A binder for this site on the ATP synthase epsilon chain from Alphaproteobacteria must cover nonpolar side chains on a set of strands while accommodating the acidic residues around them. Burying nonpolar surface is usually favorable, but stripping water from a carboxylate is costly unless a partner replaces it.

Target sequence: MVEKIKLDLVSPDKVLLSEEFEMVTLPGGEGDYGVMFGHQPMITTLRPGIIETERSGESPLRFYVDGGFAEITNVDCSVLADDAILLSDIEKIEIEQRIKNAEENFNDLNNDIDIALNHTRIEVLKRILTEI

Starting design, a 70-residue minibinder: SDKEKVEKFQLRLLIKAYRIYGIAKKMAKKGKKEYEEIGKAAEKYIKKFTDKNPEEIAKNEGLLPEEEEQ

Here is the predicted structure of the unmutated complex.
């Protein structure tokens, strides 16, 4: 029996996922960050990117997340996301709308960090668009 | 009811967000700058869920870490 970590993935208006997995990959800092049962407690922000799950006998679930944070303990991982969507449920038109909104959002940004994050957001969304 | 179960679960996560907001504010004041961004993320999450002031609610519910004396 493989020990599992519980992933709670939520946004303010819904619970997207509350299940146990062998590993959860989070889009942190300079790269993906793998989380398993017994992980050292930590809190981190999330950059725009992909959360991916791993569980024996199943294809990975993949979620686009944009903004938010995660709290990790030795038994669970809580992701409180500003925006989160399961990739298998999303349609191209919805991704295109998010890209358009992000491109227009440049007009409201006034610092280099937010501008760079918005570029990352667009790059991730465009990559997703080519894969679906 | 099933609706009540979903609302209770979401409330627990909102309470976690308030708690993390309080922790992040305290740690940022102690000079741990990575917590400034964590606090901003928690505040943004909370404001999408409610229009109440996150700092006031966290303080009133005892969700902030205890303040140091003087």
């Amino acid at each position: 029996m493989v020990e599992k970590i519980k992933l709670d993935l939520v946004s303010p208006d819904k619970v997207l996922l509350s299940e146990e997995f062998e590993m959860v990959t989070l889009p942190g800092g300079e790269g993906d960050y793998g989380v398993m049962f017994g992980h050292q407690p930590m809190i981190t922000t999330l950059r725009p990117g992909i959360i991916e799950t791993e569980r024996s006998g199943e294809s990975p679930l993949r979620f686009y997340v944009d903004g938010g944070f995660a709290e990790i303990t030795n038994v669970d991982c809580s992701v409180l996301a500003d925006d989160a969507i399961l990739l298998s449920d999303i349609e191209k038109i919805e991704i295109e709308q998010r890209i358009k909104n992000a491109e227009e959002n440049f007009n409201d940004l006034n610092n280099d960090i937010d501008i760079a994050l918005n570029h990352t957001r667009i790059e991730v969304l465009k990559r997703i668009l080519t894969e679906i | 009811s099933d609706k009540e179960k979903v609302e209770k679960f979401q409330l627990r996560l909102l309470i976690k967000a308030y708690r993390i907001y309080g922790i992040a504010k305290k740690m940022a004041k102690k000079g741990k700058k990575e917590y400034e961004e964590i606090g901003k993320a928690a505040e943004k999450y909370i404001k999408k869920f409610t229009d109440k002031n996150p700092e006031e609610i966290a303080k009133n519910e005892g969700l902030l870490p205890e303040e140091e004396e003087q």

All structures and binding effects described here are computed, not measured. The binder meets the site with two helices. Edits always refer to binder residues, and each mutant is built on and compared with the reference, the best design so far.

## Mutant 1: I38H+K48M+F49Y

On binder helix 2, Ile38 lies against target Ile43, Thr44 and Thr45. Binder Lys48 and Phe49 both contact target Pro12, and the lysine also hydrogen-bonds to the target's Asp82 backbone. Predicted binding is weaker, with no reliable placement of the binder. Losing the lysine's amine or making a nonpolar contact more polar could each contribute.

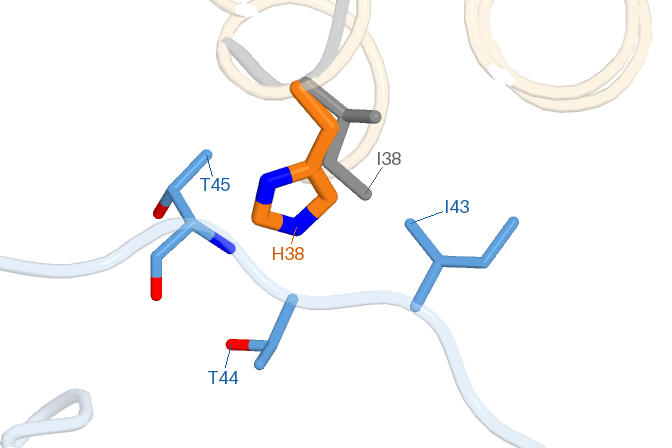
I38H laid onto the reference pose near target Ile43, Thr44 and Thr45, with the old side chain gray, the new one orange and target residues blue. Each close-up shows one of several predicted models, with close polar atoms joined by dashes; some don't hold up in repeat predictions, and the text doesn't count them.

## Mutant 2: Q10R

Gln10, on binder helix 1, only grazes the target's Pro12, Asp13 and Lys14. The calculation favors the edit. Arg10 hydrogen-bonds to the backbone of target Pro12 and rests against Asp13, probably because its longer, positive side chain reaches this acidic loop more readily. Q10R enters the reference.

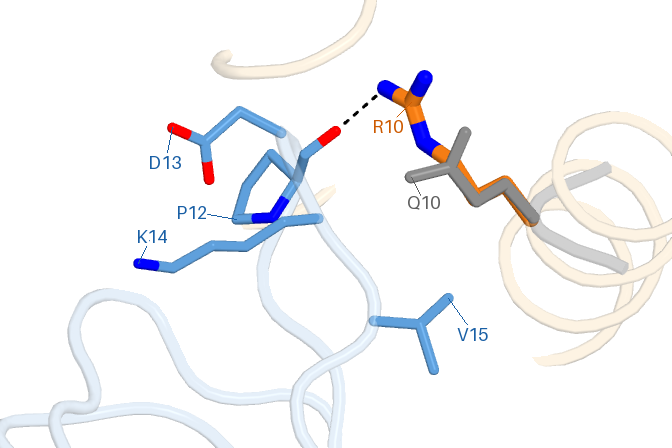
Q10R beside target Pro12, Asp13, Lys14 and Val15.

## Mutant 3: F9W+R12N+Y45E

Binder Phe9 covers target Asp8, Val10 and Val15, while binder Arg12 brushes Asp8. On helix 2, Tyr45 sits against the target's Ser11, Pro12, Phe69 and Leu80. Predicted affinity falls sharply, and the pose is uncertain. A carboxylate replacing an aromatic ring on a largely nonpolar patch is a plausible cause, though it is not tested alone.

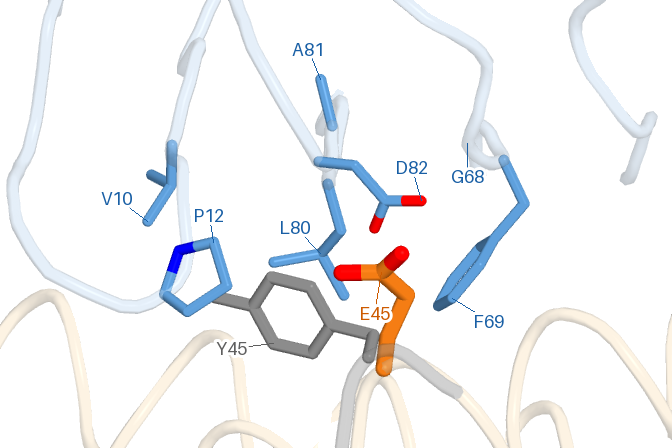
Y45E among target Val10, Pro12, Phe69, Leu80 and Asp82.

## Mutant 4: K16N+R19W+Y45W

Binder Lys16 and Arg19 form salt bridges with target Glu71, and Lys16 also touches Ser78. Binder Tyr45 occupies the patch between target Pro12 and Phe69. The mutant is strongly disfavored by the calculation, which yields no dependable complex. Glu71 loses its positive partners, but this mutant cannot separate that loss from the change of ring.

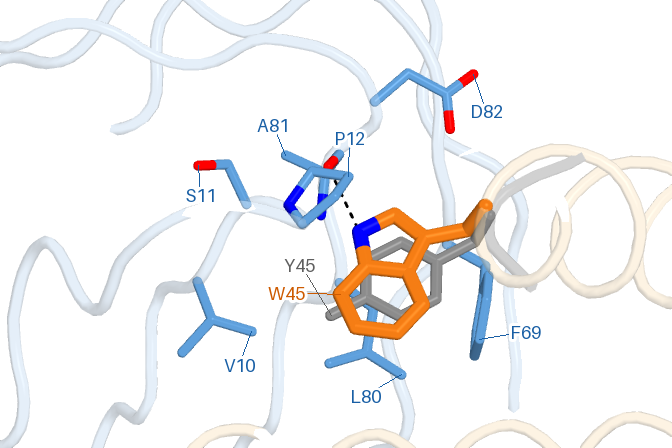
Y45W near target Ser11, Pro12, Phe69 and Leu80.

## Mutant 5: A17V

Ala17, on binder helix 1, is in marginal contact with target Phe69 and Leu80. With valine, predicted affinity falls and the binding geometry is unresolved. The apparent gap may be too tight for a larger side chain.

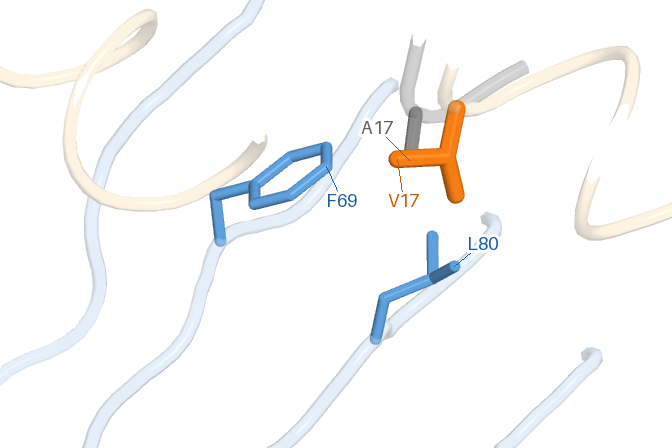
A17V facing target Phe69 and Leu80.

## Mutant 6: I38T+A42V

Binder Ile38 contacts target Ile43 and Thr45, and binder Ala42 lies against Phe69. Predicted binding is much weaker, and no trustworthy pose emerges. Threonine offers less nonpolar surface, valine may crowd the target's ring, and both suit a helix poorly, so either edit could be responsible.

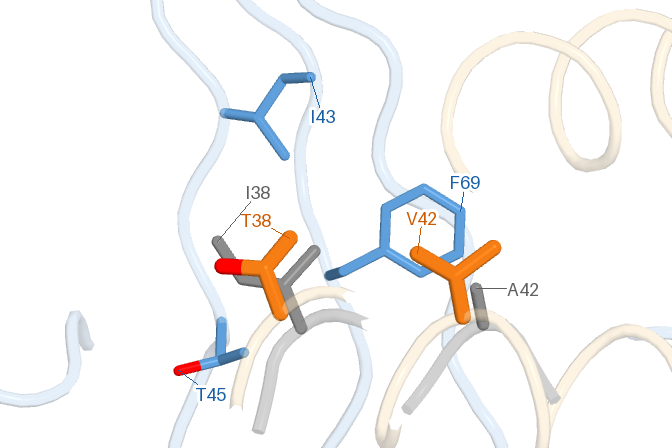
I38T+A42V beside target Ile43, Thr45 and Phe69.

## Mutant 7: Y45W

Here the only edit is to binder Tyr45, which touches target Ser11, Pro12, Phe69 and Leu80. Predicted affinity rises. Trp45 keeps these contacts, extends to target Ala81 and hydrogen-bonds to its backbone. The indole seems to fill the patch better while supplying a well-placed NH donor. Y45W is carried forward, and the loss in mutant 4 now points to K16N, R19W or both.

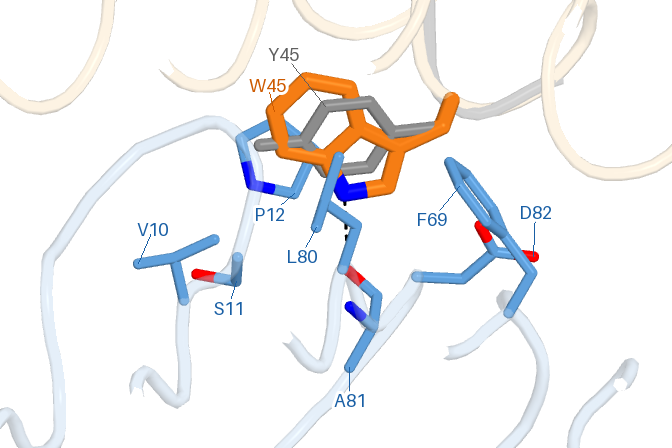
Y45W among target Ser11, Pro12, Phe69, Leu80 and Ala81.

## Mutant 8: K48R

In the reference, binder Lys48 rests against target Pro12 and Asp82. Predicted binding is essentially unchanged, so the edit is not kept. Arg48 retains Pro12, forms a salt bridge with target Asp13 and hydrogen-bonds to the Asp82 backbone. Binder Arg10, however, loses contact with target Asp13 and Val15, which may cancel the gain.

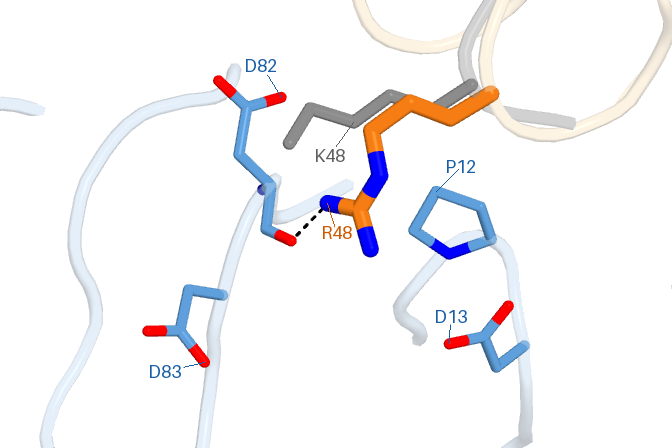
K48R near target Pro12, Asp13 and Asp82.

## Mutant 9: A41K

Ala41, on binder helix 2, contacts target Phe69. The calculation disfavors lysine here. Lys41 adds contacts with target Thr45 and Gly68 and a salt bridge to Asp82, and new contacts appear elsewhere too. Yet binder Lys44 no longer rests against Asp82, and Arg10 leaves target Asp13 and Val15. The new interactions may come at the expense of better ones.

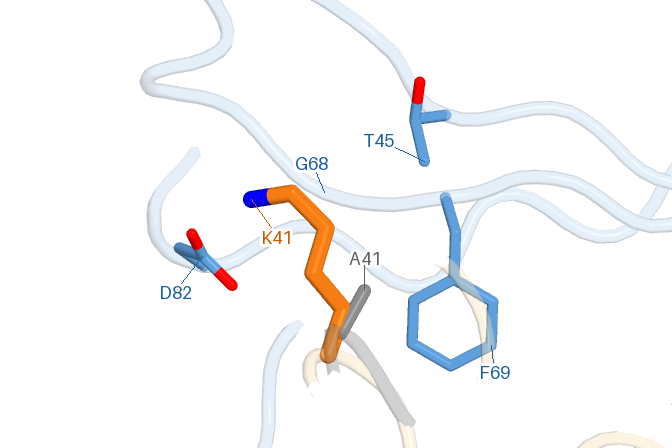
A41K beside target Thr45, Gly68, Phe69 and Asp82.

## Mutant 10: A17S+I20V+K44Q

Binder Ala17 lightly touches target Phe69 and Leu80, Ile20 lies across target Ile43, Phe69 and Glu71, and Lys44 forms a salt bridge with target Asp82. Predicted binding is weaker. Ser17 contacts Phe69 and Val20 keeps the isoleucine's partners, but Gln44 scarcely reaches Asp82. The lost charge pair may matter, as may the reduced nonpolar surface.

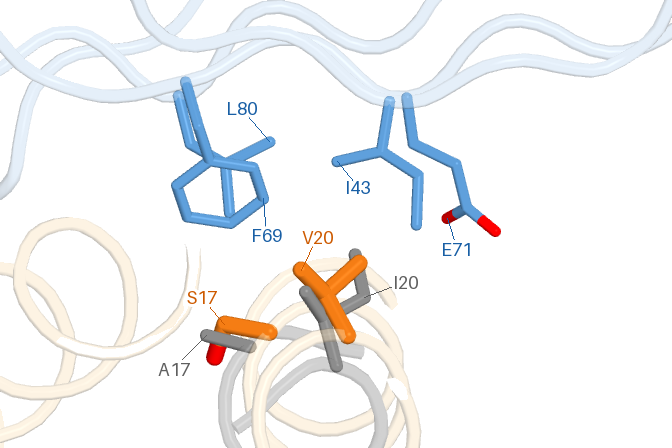
I20V and A17S near target Ile43, Phe69, Glu71 and Leu80.

## Mutant 11: A41L

Binder Ala41, adjacent to target Phe69, is now replaced by leucine. Predicted affinity drops steeply. Leu41 touches target Thr45 as well as Phe69, while binder Arg10 loses target Asp13 and Val15 and binder Lys48 loses Asp82. Branched bulk close to the helix may disturb the way the whole binder sits.

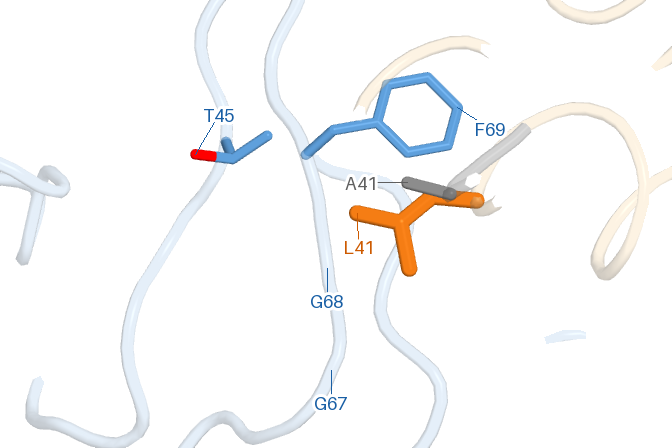
A41L beside target Thr45, Gly68 and Phe69.

## Mutant 12: A17M+K48R

Binder Ala17 sits at the fringe of target Phe69 and Leu80, and Lys48 contacts target Pro12 and Asp82. The pair is heavily disfavored by the calculation, with no credible pose. Since K48R alone makes little difference on this reference, crowding by methionine is the likelier cause.

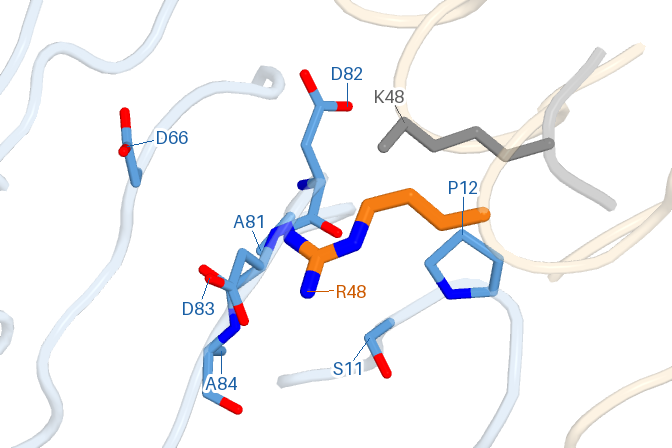
K48R laid onto the reference pose near target Pro12, Ala81 and Asp82.

## Mutant 13: I20L

Ile20, on binder helix 1, spans target Ile43, Phe69 and Glu71. Its isomer gives weaker predicted binding. Leu20 has the same neighbors, but binder Arg10 loses target Val15 and binder Lys48 loses Asp82. Side-chain shape appears to matter here as well as nonpolar character.

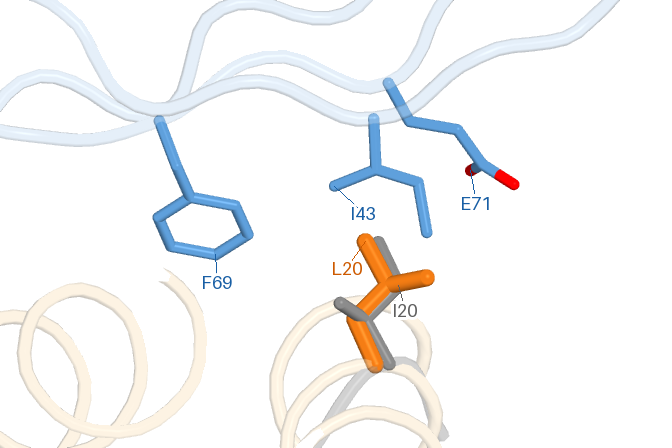
I20L against target Ile43, Phe69 and Glu71.

## Mutant 14: K8R+L11I

Neither Lys8 nor Leu11 of binder helix 1 makes persistent contact with the target. Predicted binding is stronger, and both edits join the reference. The new residues also stay clear of the target, and binder Lys48 loses its contact with target Asp82. The contacts do not explain this gain.

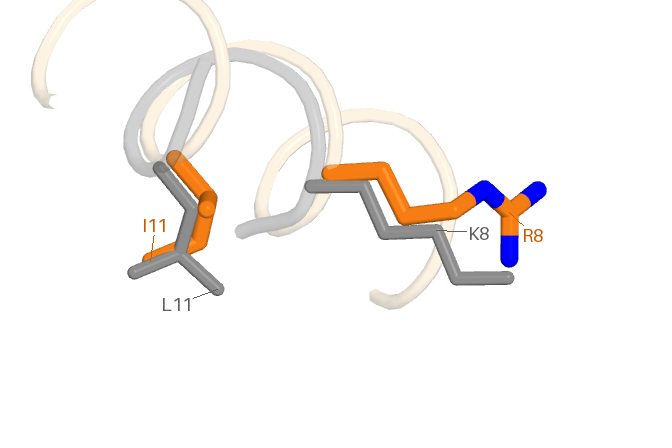
K8R+L11I, with no target residue close enough to be drawn.

## Mutant 15: F9I+K48R+T50I

Binder Phe9 now touches target Asp8, Val15 and Ser18, Lys48 touches target Pro12, and Thr50 has no lasting target contact. The combination is favored by the calculation and becomes the reference.

Ile9 keeps only Val15, and Ile50 remains off the interface. Arg48 retains Pro12 and engages target Asp82 through a salt bridge and a backbone hydrogen bond. Binder Arg12 and Leu13 gain contact with target Asp8, the former by a salt bridge, and Arg10 trades packing against target Asp13 for a hydrogen bond to its backbone. Removing the ring may open access to Asp8, but no edit can be credited individually.

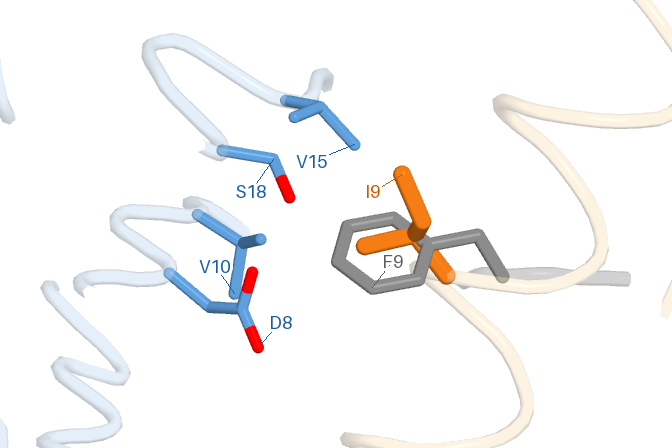
F9I near target Asp8, Val10, Val15 and Ser18.

## Mutant 16: A17L

Binder Ala17 still makes only glancing contact with target Phe69 and Leu80. Predicted affinity falls far below that of the reference, and the binder cannot be placed reliably. Together with the valine and methionine results, this suggests that the position has little spare room.

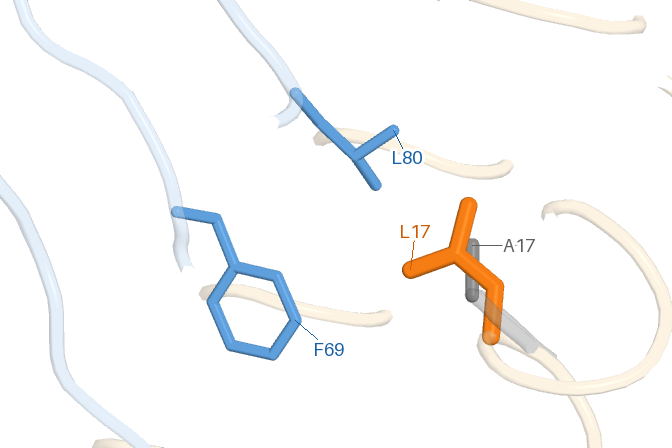
A17L facing target Phe69 and Leu80.

## Mutant 17: L13A+A41R

Binder Leu13 covers target Asp8, Val10, Ser78 and Leu80, and Ala41 contacts target Phe69. Predicted affinity holds about level, and the reference stands. Ala13 keeps only Val10 and Leu80. Arg41 leaves Phe69, lies along target Thr45 and Gly68, and hydrogen-bonds to the Leu46 and Gly68 backbones. These bonds may offset the losses, which include packing of binder Lys44 and Trp45 against target Asp82 and Ala81, respectively. Binder Glu37 also reaches target Thr45 but approaches the like-charged Asp114.

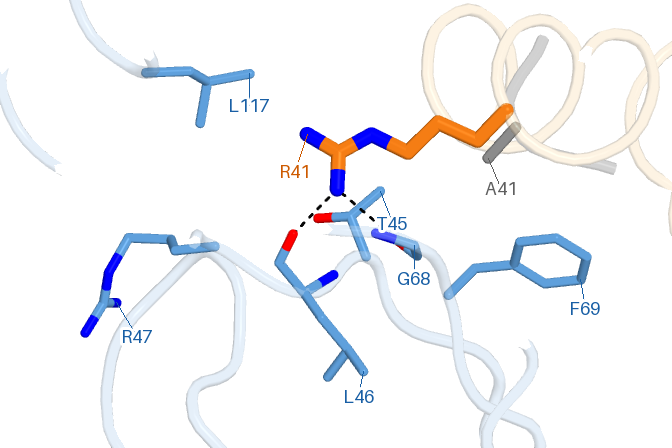
A41R near target Thr45, Leu46, Gly68 and Phe69.

## Mutant 18: R10I+L13F+K16Y

Binder Arg10 hydrogen-bonds to the backbones of target Pro12 and Asp13, and Leu13 covers the target's Val10 and its neighbors. Binder Lys16 pairs with target Glu71 and hydrogen-bonds to Ser78. Predicted binding is far weaker. The pose shifts: Ile10 has no stable contact, Phe13 lies on target Asp8, Val10 and Val15, and Tyr16 merely skims Ser78. Binder Lys52 also loses its salt bridge to target Asp13. The new side chains apparently cannot replace the polar anchors.

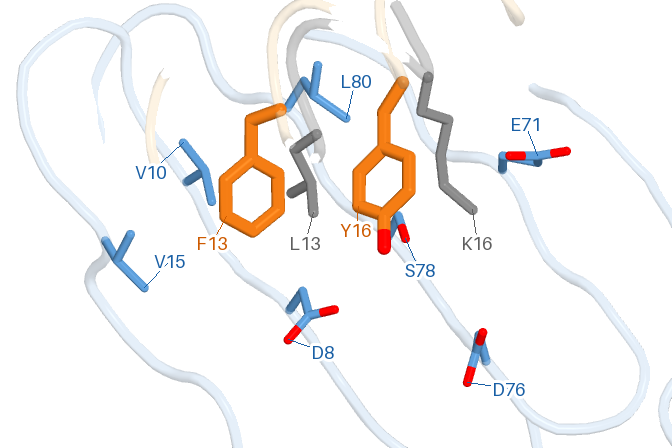
L13F and K16Y near target Asp8, Val10, Val15, Glu71 and Ser78.

## Final design

The best design is mutant 15, which carries K8R+F9I+Q10R+L11I+Y45W+K48R+T50I. Its predicted binding is much stronger than that of the starting design, and its interface is modelled with confidence.

Final sequence: SDKEKVERIRIRLLIKAYRIYGIAKKMAKKGKKEYEEIGKAAEKWIKRFIDKNPEEIAKNEGLLPEEEEQ

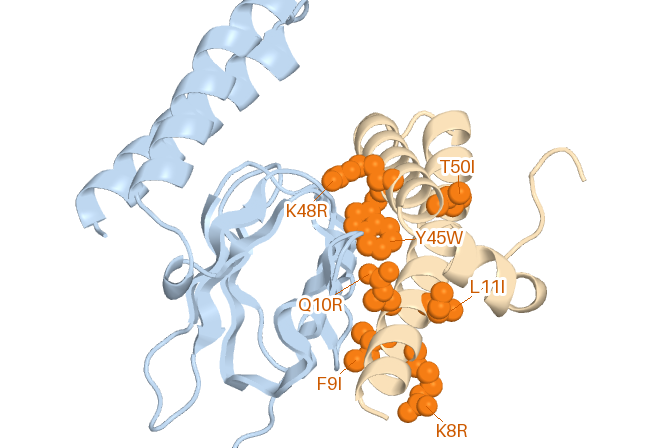
The final complex, with the target pale blue, the binder pale orange and side chains that differ from the start as orange spheres.

## What the target asks of a binder

The predictions favor a closely fitted nonpolar center. Tryptophan at binder position 45 covers target Pro12, Phe69 and Leu80 and bonds to the Ala81 backbone. Isoleucine is preferred to leucine at binder position 20, and binder Ile38, Leu13 and Phe49 cover target Ile43, Val10 and Pro12, respectively. Alanine suits binder positions 17, 41 and 42 beside target Phe69, although 42 is never varied alone and arginine at 41 is tolerated alongside L13A.

Around this center, the predictions favor long, positive side chains. Binder Arg10 bonds to the backbone of the target's Pro12–Asp13 loop and is the only such residue whose benefit is isolated. Binder Lys16 and Arg19 pair with target Glu71, Lys44 and Arg48 with Asp82, Arg12 with Asp8, and Lys52 with Asp13.

The calculations argue against added bulk at binder position 17, leucine or lysine at 41, and combinations that make the center more polar or remove the partners of the target's acidic residues. An added contact is not enough in itself, since it can displace others across the interface.